# Nanobody mutations against a Bacteroidota glycosyltransferase-like domain

The surface covered by this nanobody combined a largely nonpolar helix, a neighbouring strand and several loops bearing both hydrophobic and polar side chains. It belonged to a glycosyltransferase subfamily 4-like N-terminal domain-containing protein from Bacteroidota. Binding was never measured; all structures and effects described here were computed.

Target sequence: MNILITNIIIDNNSGTEMYVIELAIELKKRGHSVEVFTLNIGKSADLLRSHDINIVNRLKSLKKKPDIIHAHHNIVTALAANYFRNTPIVFFCT

Starting nanobody: EVQLQASGGGFVQPGGSLRLSCAASGAISSTASVGWFRQAPGKEREFVSAIDRPGRETHYYADSVKGRFTISRDNSKNTVYLQMNSLRAEDTATYYCAWADYRGGGRLLSYWGQGTQVTVSS

Predicted complex (target, then binder):
Amino acid sequence: MNILITNIIIDNNSGTEMYVIELAIELKKRGHSVEVFTLNIGKSADLLRSHDINIVNRLKSLKKKPDIIHAHHNIVTALAANYFRNTPIVFFCT
Amino acid sequence: EVQLQASGGGFVQPGGSLRLSCAASGAISSTASVGWFRQAPGKEREFVSAIDRPGRETHYYADSVKGRFTISRDNSKNTVYLQMNSLRAEDTATYYCAWADYRGGGRLLSYWGQGTQVTVSS
């Protein structure tokens, strides 16, 4: 399954960011194709890249059309939803 | 129907300040999040700042503007502000605001405003 995770920023200062990073790694271990879209790429992105998970700040840089959007924040998700108009969205409670 | 109006742009010297406003016409949910974006000529639109929904007022900033820009909201006026201090030539762009609201059941509503021009030039 092609999964796009959205989170407004990825840097080194938030427990929510680490939760998203750990989720992405676990979903990849379970055999899913996982990419991350964020509005600000910081140092924490290195951990995703070390697990061969694509993280982008431009939707055009995604390698695959997602089957589902796993969402954390309205604004970043609205960008992804407008770009992938037929992809279902699931919001994480945080 | 909701429309957004971004305003407060203008010409300013480096080191100066401007305050942008994003006012909504119509009924916008009190659970909406707001973002500011900018686009310079020949560049892709980039994130500037966002504020989470009322009651969870986490403020987010792009690294290039942290410490210089401050986002705030006045819910009584359906308006979000971007206070821009210590402006630099690289801040020159058209600034856009957007509202987004998750309504449950996979429904995400979004509203996008017209831009306001900010020019930082000596």

Numbering runs sequentially along each chain, without an antibody scheme. Initially, the binder's framework residues F37, F47, Y60 and W112 covered a hydrophobic patch formed by target I8, I9, L39, I75 and L79, while CDR3 lay against the helix and strand. Each mutant was made from the template, meaning the best design up to that point.

## CDR contacts around target H73, N74 and I75

The first mutant changed S to A at position 33, G to L at 35 and Y to F at 102. In CDR1, S33 had grazed target H73, N74 and I75, and G35 only I75; in CDR3, Y102 had rested on target F91. The set was predicted to destabilize the complex severely. No reliable pose emerged, so contacts could not explain the loss.

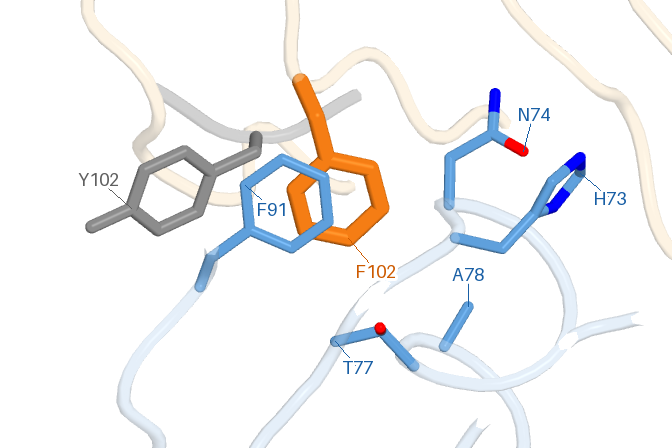
Y to F at position 102 near target N74 and F91, with the old side chain gray, the new one orange and target residues blue. Each close-up shows one of several predicted models, with close polar atoms joined by dashes; the text goes by what most predictions agree on, which may be fewer bonds.

Next came R to G at position 53 in CDR2 and G to R at 105 in CDR3, neither previously in steady contact with the target. The pair was expected to help and became the template. G53 only brushed target H73 and R105 stayed free, but binder D52 now leaned on H73 and hydrogen-bonded to the target N74 backbone. Binder S33 gained packing on target I75, while A100 lost its backbone hydrogen bond to target N74. Removing the long arginine may have let CDR2 settle closer.

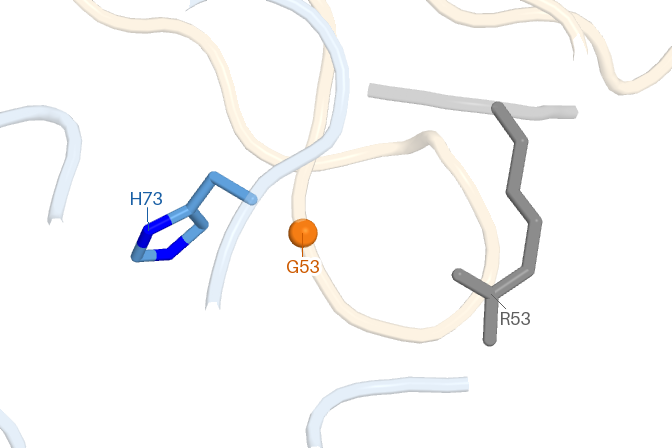
R to G at position 53 beside target H73, with the old binder laid onto the new pose.

D to V at position 52 was combined with A to V at 100. D52 had touched target H73 and N74 and bonded to the backbone of N74 and I75, both of which binder A100 also contacted. This was expected to hurt badly, and the binder could not be placed with confidence. Valine's side chain cannot hydrogen-bond, and its branching may also have crowded position 100.

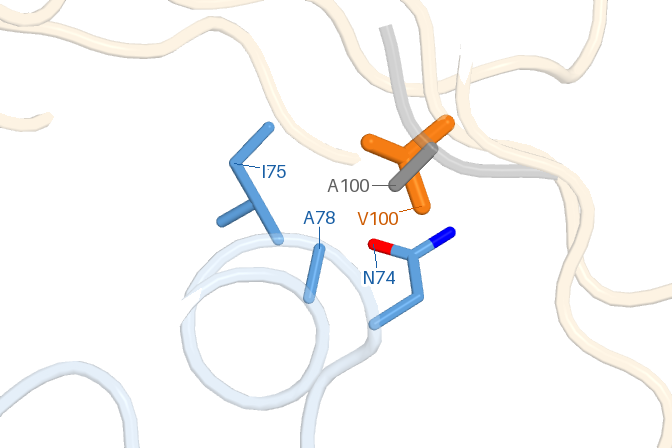
A to V at position 100, with target N74, I75 and A78.

## CDR3 between the helix and the strand

Another mutant carried V to A at position 34, L to F at 108 and S to G at 110. L108 had nestled among target N74, T77, A78 and F91, while V34 and S110 had skimmed target I75 and A78, respectively. The changes were predicted to destabilize the complex. F108 retained only target A78, G110 had no steady partner, and binder D52 lost its hold on target H73 and N74. A rigid ring perhaps fitted this surface less well than leucine.

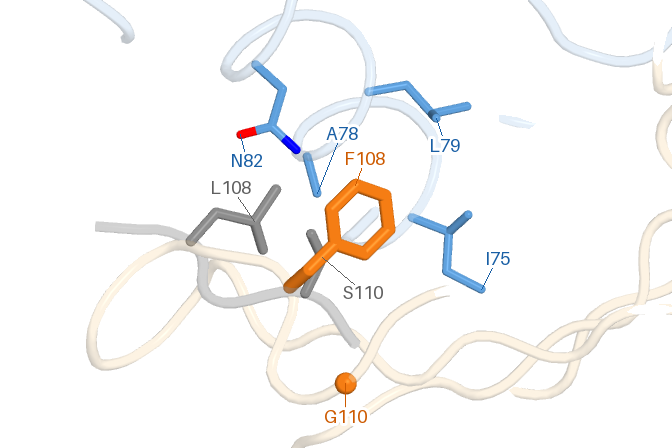
L to F at position 108 and S to G at 110 near target A78, L79 and N82, with the old binder laid onto the new pose.

P to Y at position 54, Y to I at 102 and L to W at 108 followed. P54 had lightly touched target C93, and the other two had shared target F91. A large destabilization was predicted. Y54 hydrogen-bonded to target N74, I102 met N74 and F91, and W108 spread over target T77, A78, A81, I89 and F91. However, binder D52 again let go of target H73 and N74, which may have outweighed the added packing.

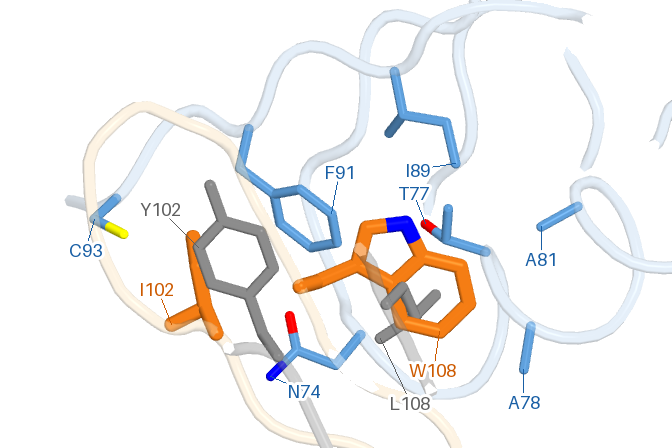
L to W at position 108 and Y to I at 102, with target N74, A78, I89 and F91.

The same two neighbours of target F91 were then mutated from Y to L at position 102 and L to H at 108. Together they were expected to hurt greatly. L102 covered target T77, A78 and F91, H108 moved out to target A81 and I89, and binder S110 bonded to target N82. The more polar histidine was possibly a poor substitute against the helix.

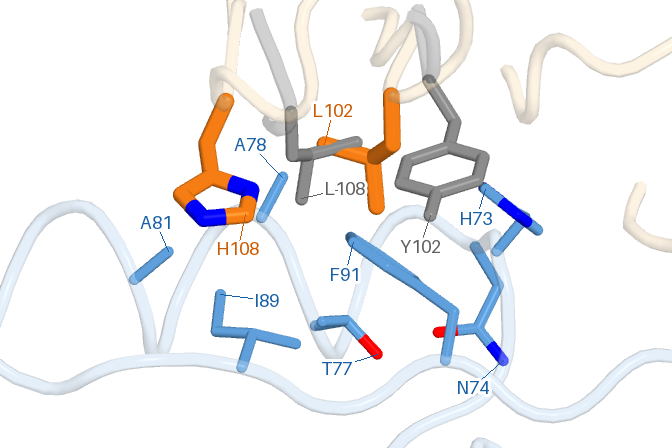
L to H at position 108 and Y to L at 102, with target T77, A78, A81, I89 and F91.

## The start of the helix and its exposed face

One mutant joined S to I at position 33, V to F at 34 and D to Q at 52. S33 and D52 had both hydrogen-bonded to target N74, and V34 had grazed target I75. Predicted to destabilize the complex sharply, it yielded no dependable pose. Larger side chains may have disrupted the close polar contacts around target N74.

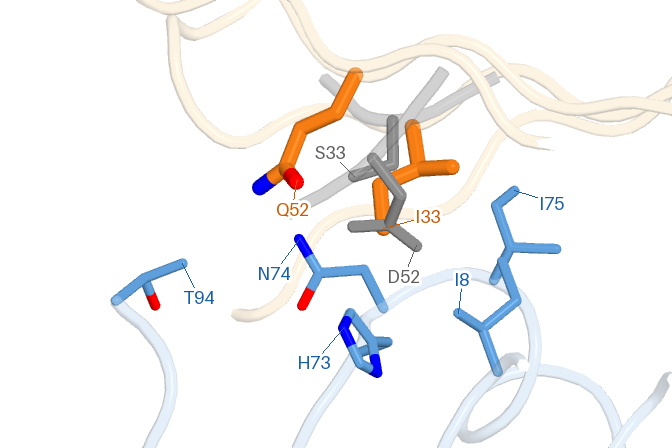
D to Q at position 52 and S to I at 33 near target H73, N74 and I75, with the mutant laid onto the template's pose.

V to F at position 34 was also paired with A to Y at 100, where alanine had sat against target N74 and I75. The pair was expected to hurt considerably. The binder's placement was uncertain, but tyrosine plausibly needed more room than the helix allowed.

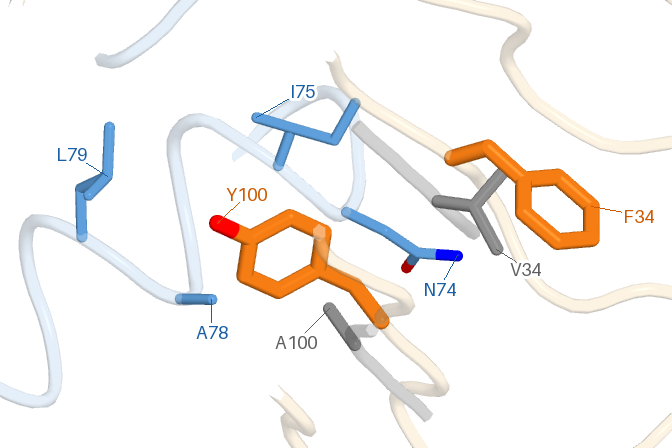
A to Y at position 100 and V to F at 34, with target N74, I75, A78 and L79.

G to E at position 53 and L to R at 108 replaced a glycine just reaching target H73 and the leucine spanning helix and strand. The prediction was a less stable complex. E53 brushed target N74, and R108 merely skimmed target A81, R85 and I89. Binder Y102 gained helix contacts, but D52 lost its grip on target H73 and N74. A charge at 108 probably suited the mostly nonpolar site poorly.

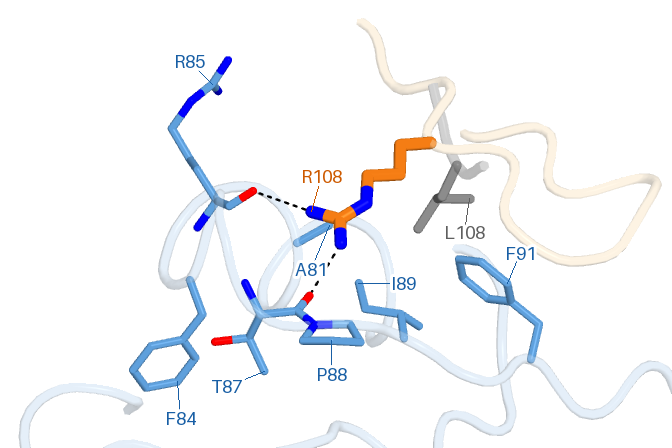
L to R at position 108, with target A81, R85 and I89.

The next mutations were G to D at position 35, D to S at 52 and G to Y at 53. The glycines had lightly touched target I75 and H73, respectively, and D52 had bonded to the target backbone. This combination was expected to hurt severely and gave no trustworthy pose. Placing a carboxylate beside target I75 was one possible cost.

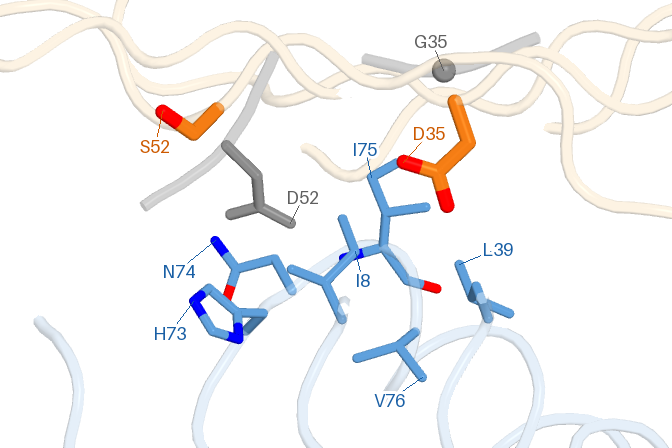
D to S at position 52 and G to D at 35 near target H73, N74 and I75, with the mutant laid onto the template's pose.

S to T at position 33, G to K at 35 and D to L at 52 altered three residues facing target N74 or I75. Strong destabilization was predicted, with no clear binding arrangement. Leucine could not reproduce aspartate's hydrogen bonds, and lysine may have been too long and charged for its site.

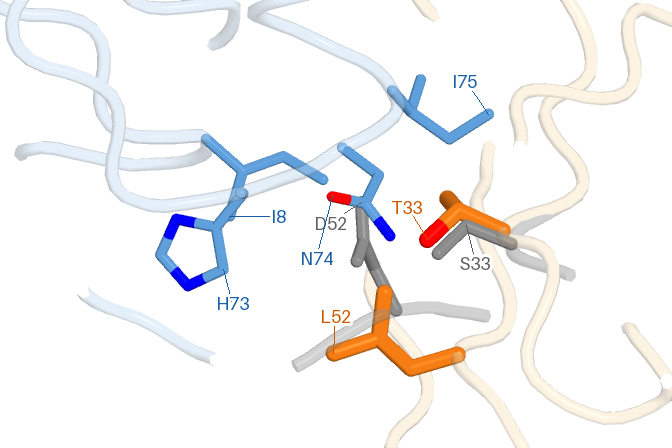
D to L at position 52 and S to T at 33 near target H73, N74 and I75, with the mutant laid onto the template's pose.

R to L at positions 56 and 103 accompanied L to M at 108. R56 had grazed target N74 and T94, R103 had lacked a steady partner, and L108 had bridged helix and strand. The mutant was predicted to stabilize the complex and became the template. Neither new leucine made steady contact, but M108 lay along target N74, T77, A78 and A81, and the binder's Y102 backbone bonded to N74. Flexible, nonpolar methionine may have followed the helix better, although its effect was not isolated.

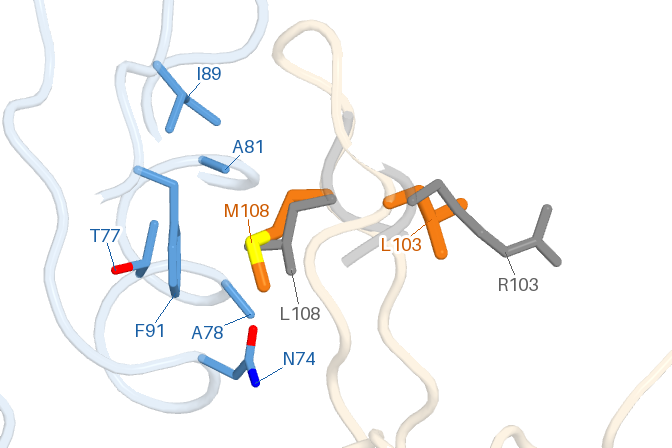
L to M at position 108 and R to L at 103, with target N74, T77, A78 and A81.

## Side chains bordering target N74 and I75

P to A at position 54 and D to N at 101 changed residues in faint contact with target T94 and N74, respectively. They were expected to hurt substantially, and no reliable pose was found. Such light contacts did not explain the result; the original residues perhaps supported the shapes of their loops.

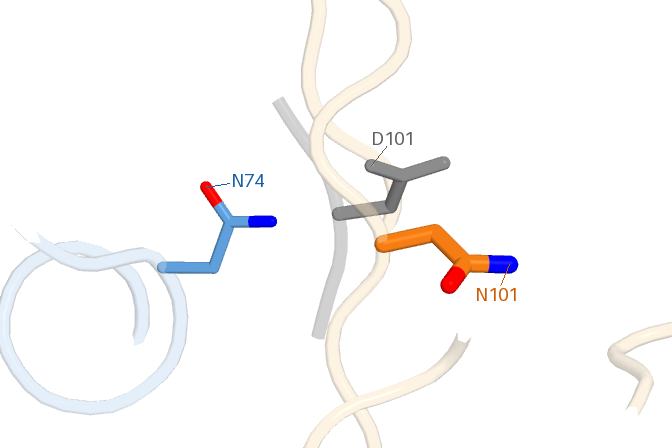
D to N at position 101 beside target N74.

A to R at position 50 came with A to G at 100. A50 had skimmed target I8 and I75, and A100 had rested on target N74 and I75. The complex was predicted to be greatly destabilized, its geometry unresolved. Arginine may have crowded a hydrophobic spot while glycine removed a useful methyl group.

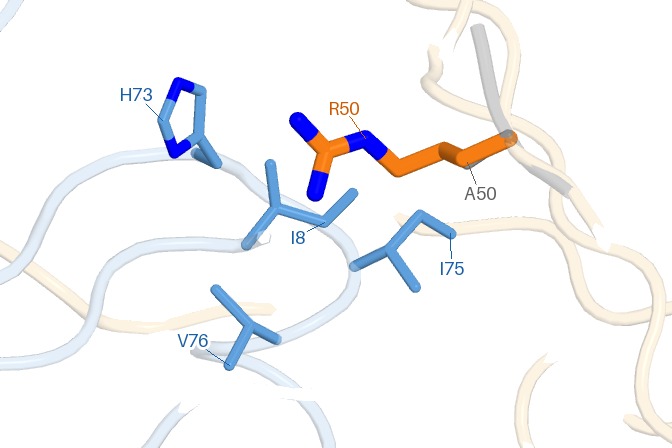
A to R at position 50 near target I8 and I75, with the mutant laid onto the template's pose.

G to I at position 35, A to P at 100 and Y to F at 102 were tried together. G35 and A100 had bordered target I75, and Y102 had engaged target N74 and F91. The trio was expected to hurt markedly. In a shifted pose, I35 met target I75, P100 met target A78, and F102 touched target N74, T77 and F91. Framework F37 lost target L39 and I75, suggesting that added bulk displaced the binder, despite new contacts elsewhere.

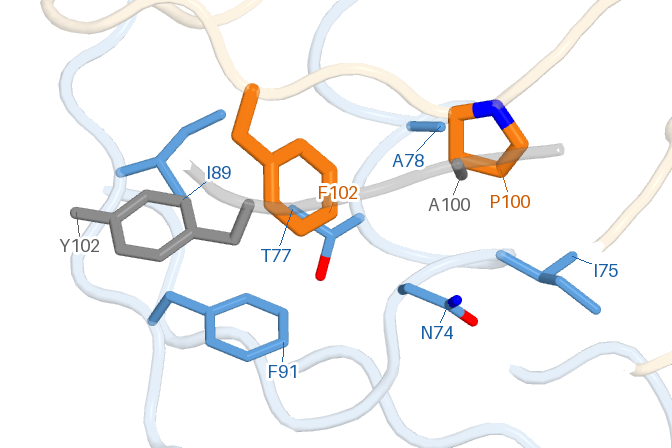
Y to F at position 102 and A to P at 100, with target N74, T77, A78 and F91.

A further mutant combined V to P at position 34, G to S at 35 and L to R at 56. V34 and G35 had only brushed target I75, and L56 had made no steady contact. It was expected to help and became the template. S35 and framework W112 now pressed on target I75, P34 had no steady partner, and the restored R56 grazed target N74. Binder D52 gained a hydrogen bond to N74 but lost target I8 and its bond to the I75 backbone, and binder S33 released I75. Serine may have filled a gap too small for the larger residues tried there.

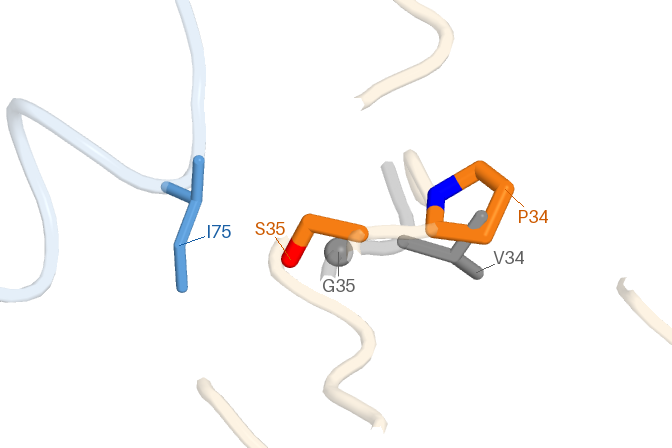
G to S at position 35 and V to P at 34, with target I75.

R to W at position 56 and G to M at 106 replaced residues just touching target N74 and I89, respectively. These mutations were predicted to destabilize the complex heavily. W56 still grazed N74, M106 made no steady contact, and binder D52 lost its added hydrogen bond to target N74. That loss may have contributed, though it hardly explained so large an effect.

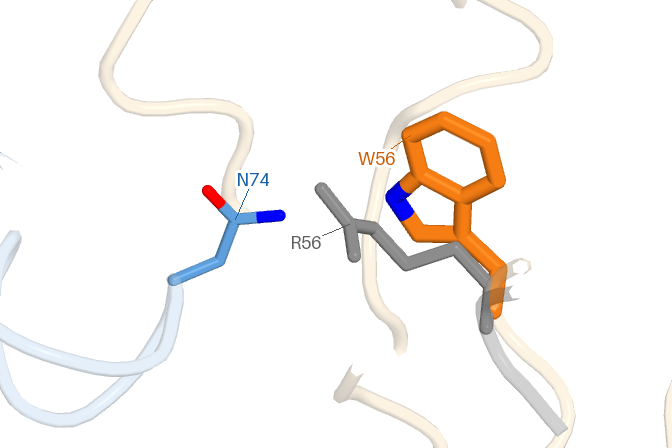
R to W at position 56 beside target N74.

## The whole interface

The best design carried V to P at position 34, G to S at 35, R to G at 53, R to L at 103, G to R at 105 and L to M at 108. Together these were predicted to stabilize the complex greatly relative to the start, with a confidently modelled interface.

Final nanobody: EVQLQASGGGFVQPGGSLRLSCAASGAISSTASPSWFRQAPGKEREFVSAIDGPGRETHYYADSVKGRFTISRDNSKNTVYLQMNSLRAEDTATYYCAWADYLGRGRMLSYWGQGTQVTVSS

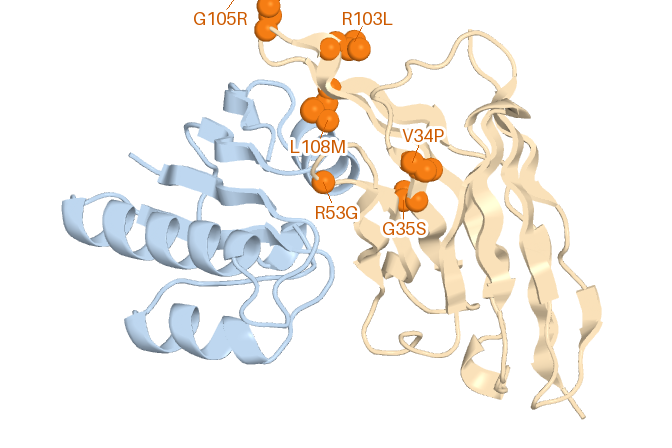
The final complex, with the target pale blue, the binder pale orange and side chains differing from the start as orange spheres.

The favored models used aromatic framework residues F37, F47, Y60 and W112 to cover the target's hydrophobic patch. Around it, binder E44 formed salt bridges with target R58 and K60, binder K66 paired with target D11, and binder D63 bonded to target N40 despite the like charge of D11 nearby. None of these positions was varied.

In the CDRs, mutations always came in groups, so individual preferences remained inferences. The predictions favored short polar side chains, S33 and D52, hydrogen-bonding to target N74, and small ones, S35 and A100, against target I75. They also favored glycine at 53, tyrosine at 102 on target F91, and a flexible nonpolar residue at 108 along the helix. They argued against bulk or charge at binder positions 35 and 50, replacing A100, rings or charge at 108, and changes that pulled binder D52 away from target H73 and N74.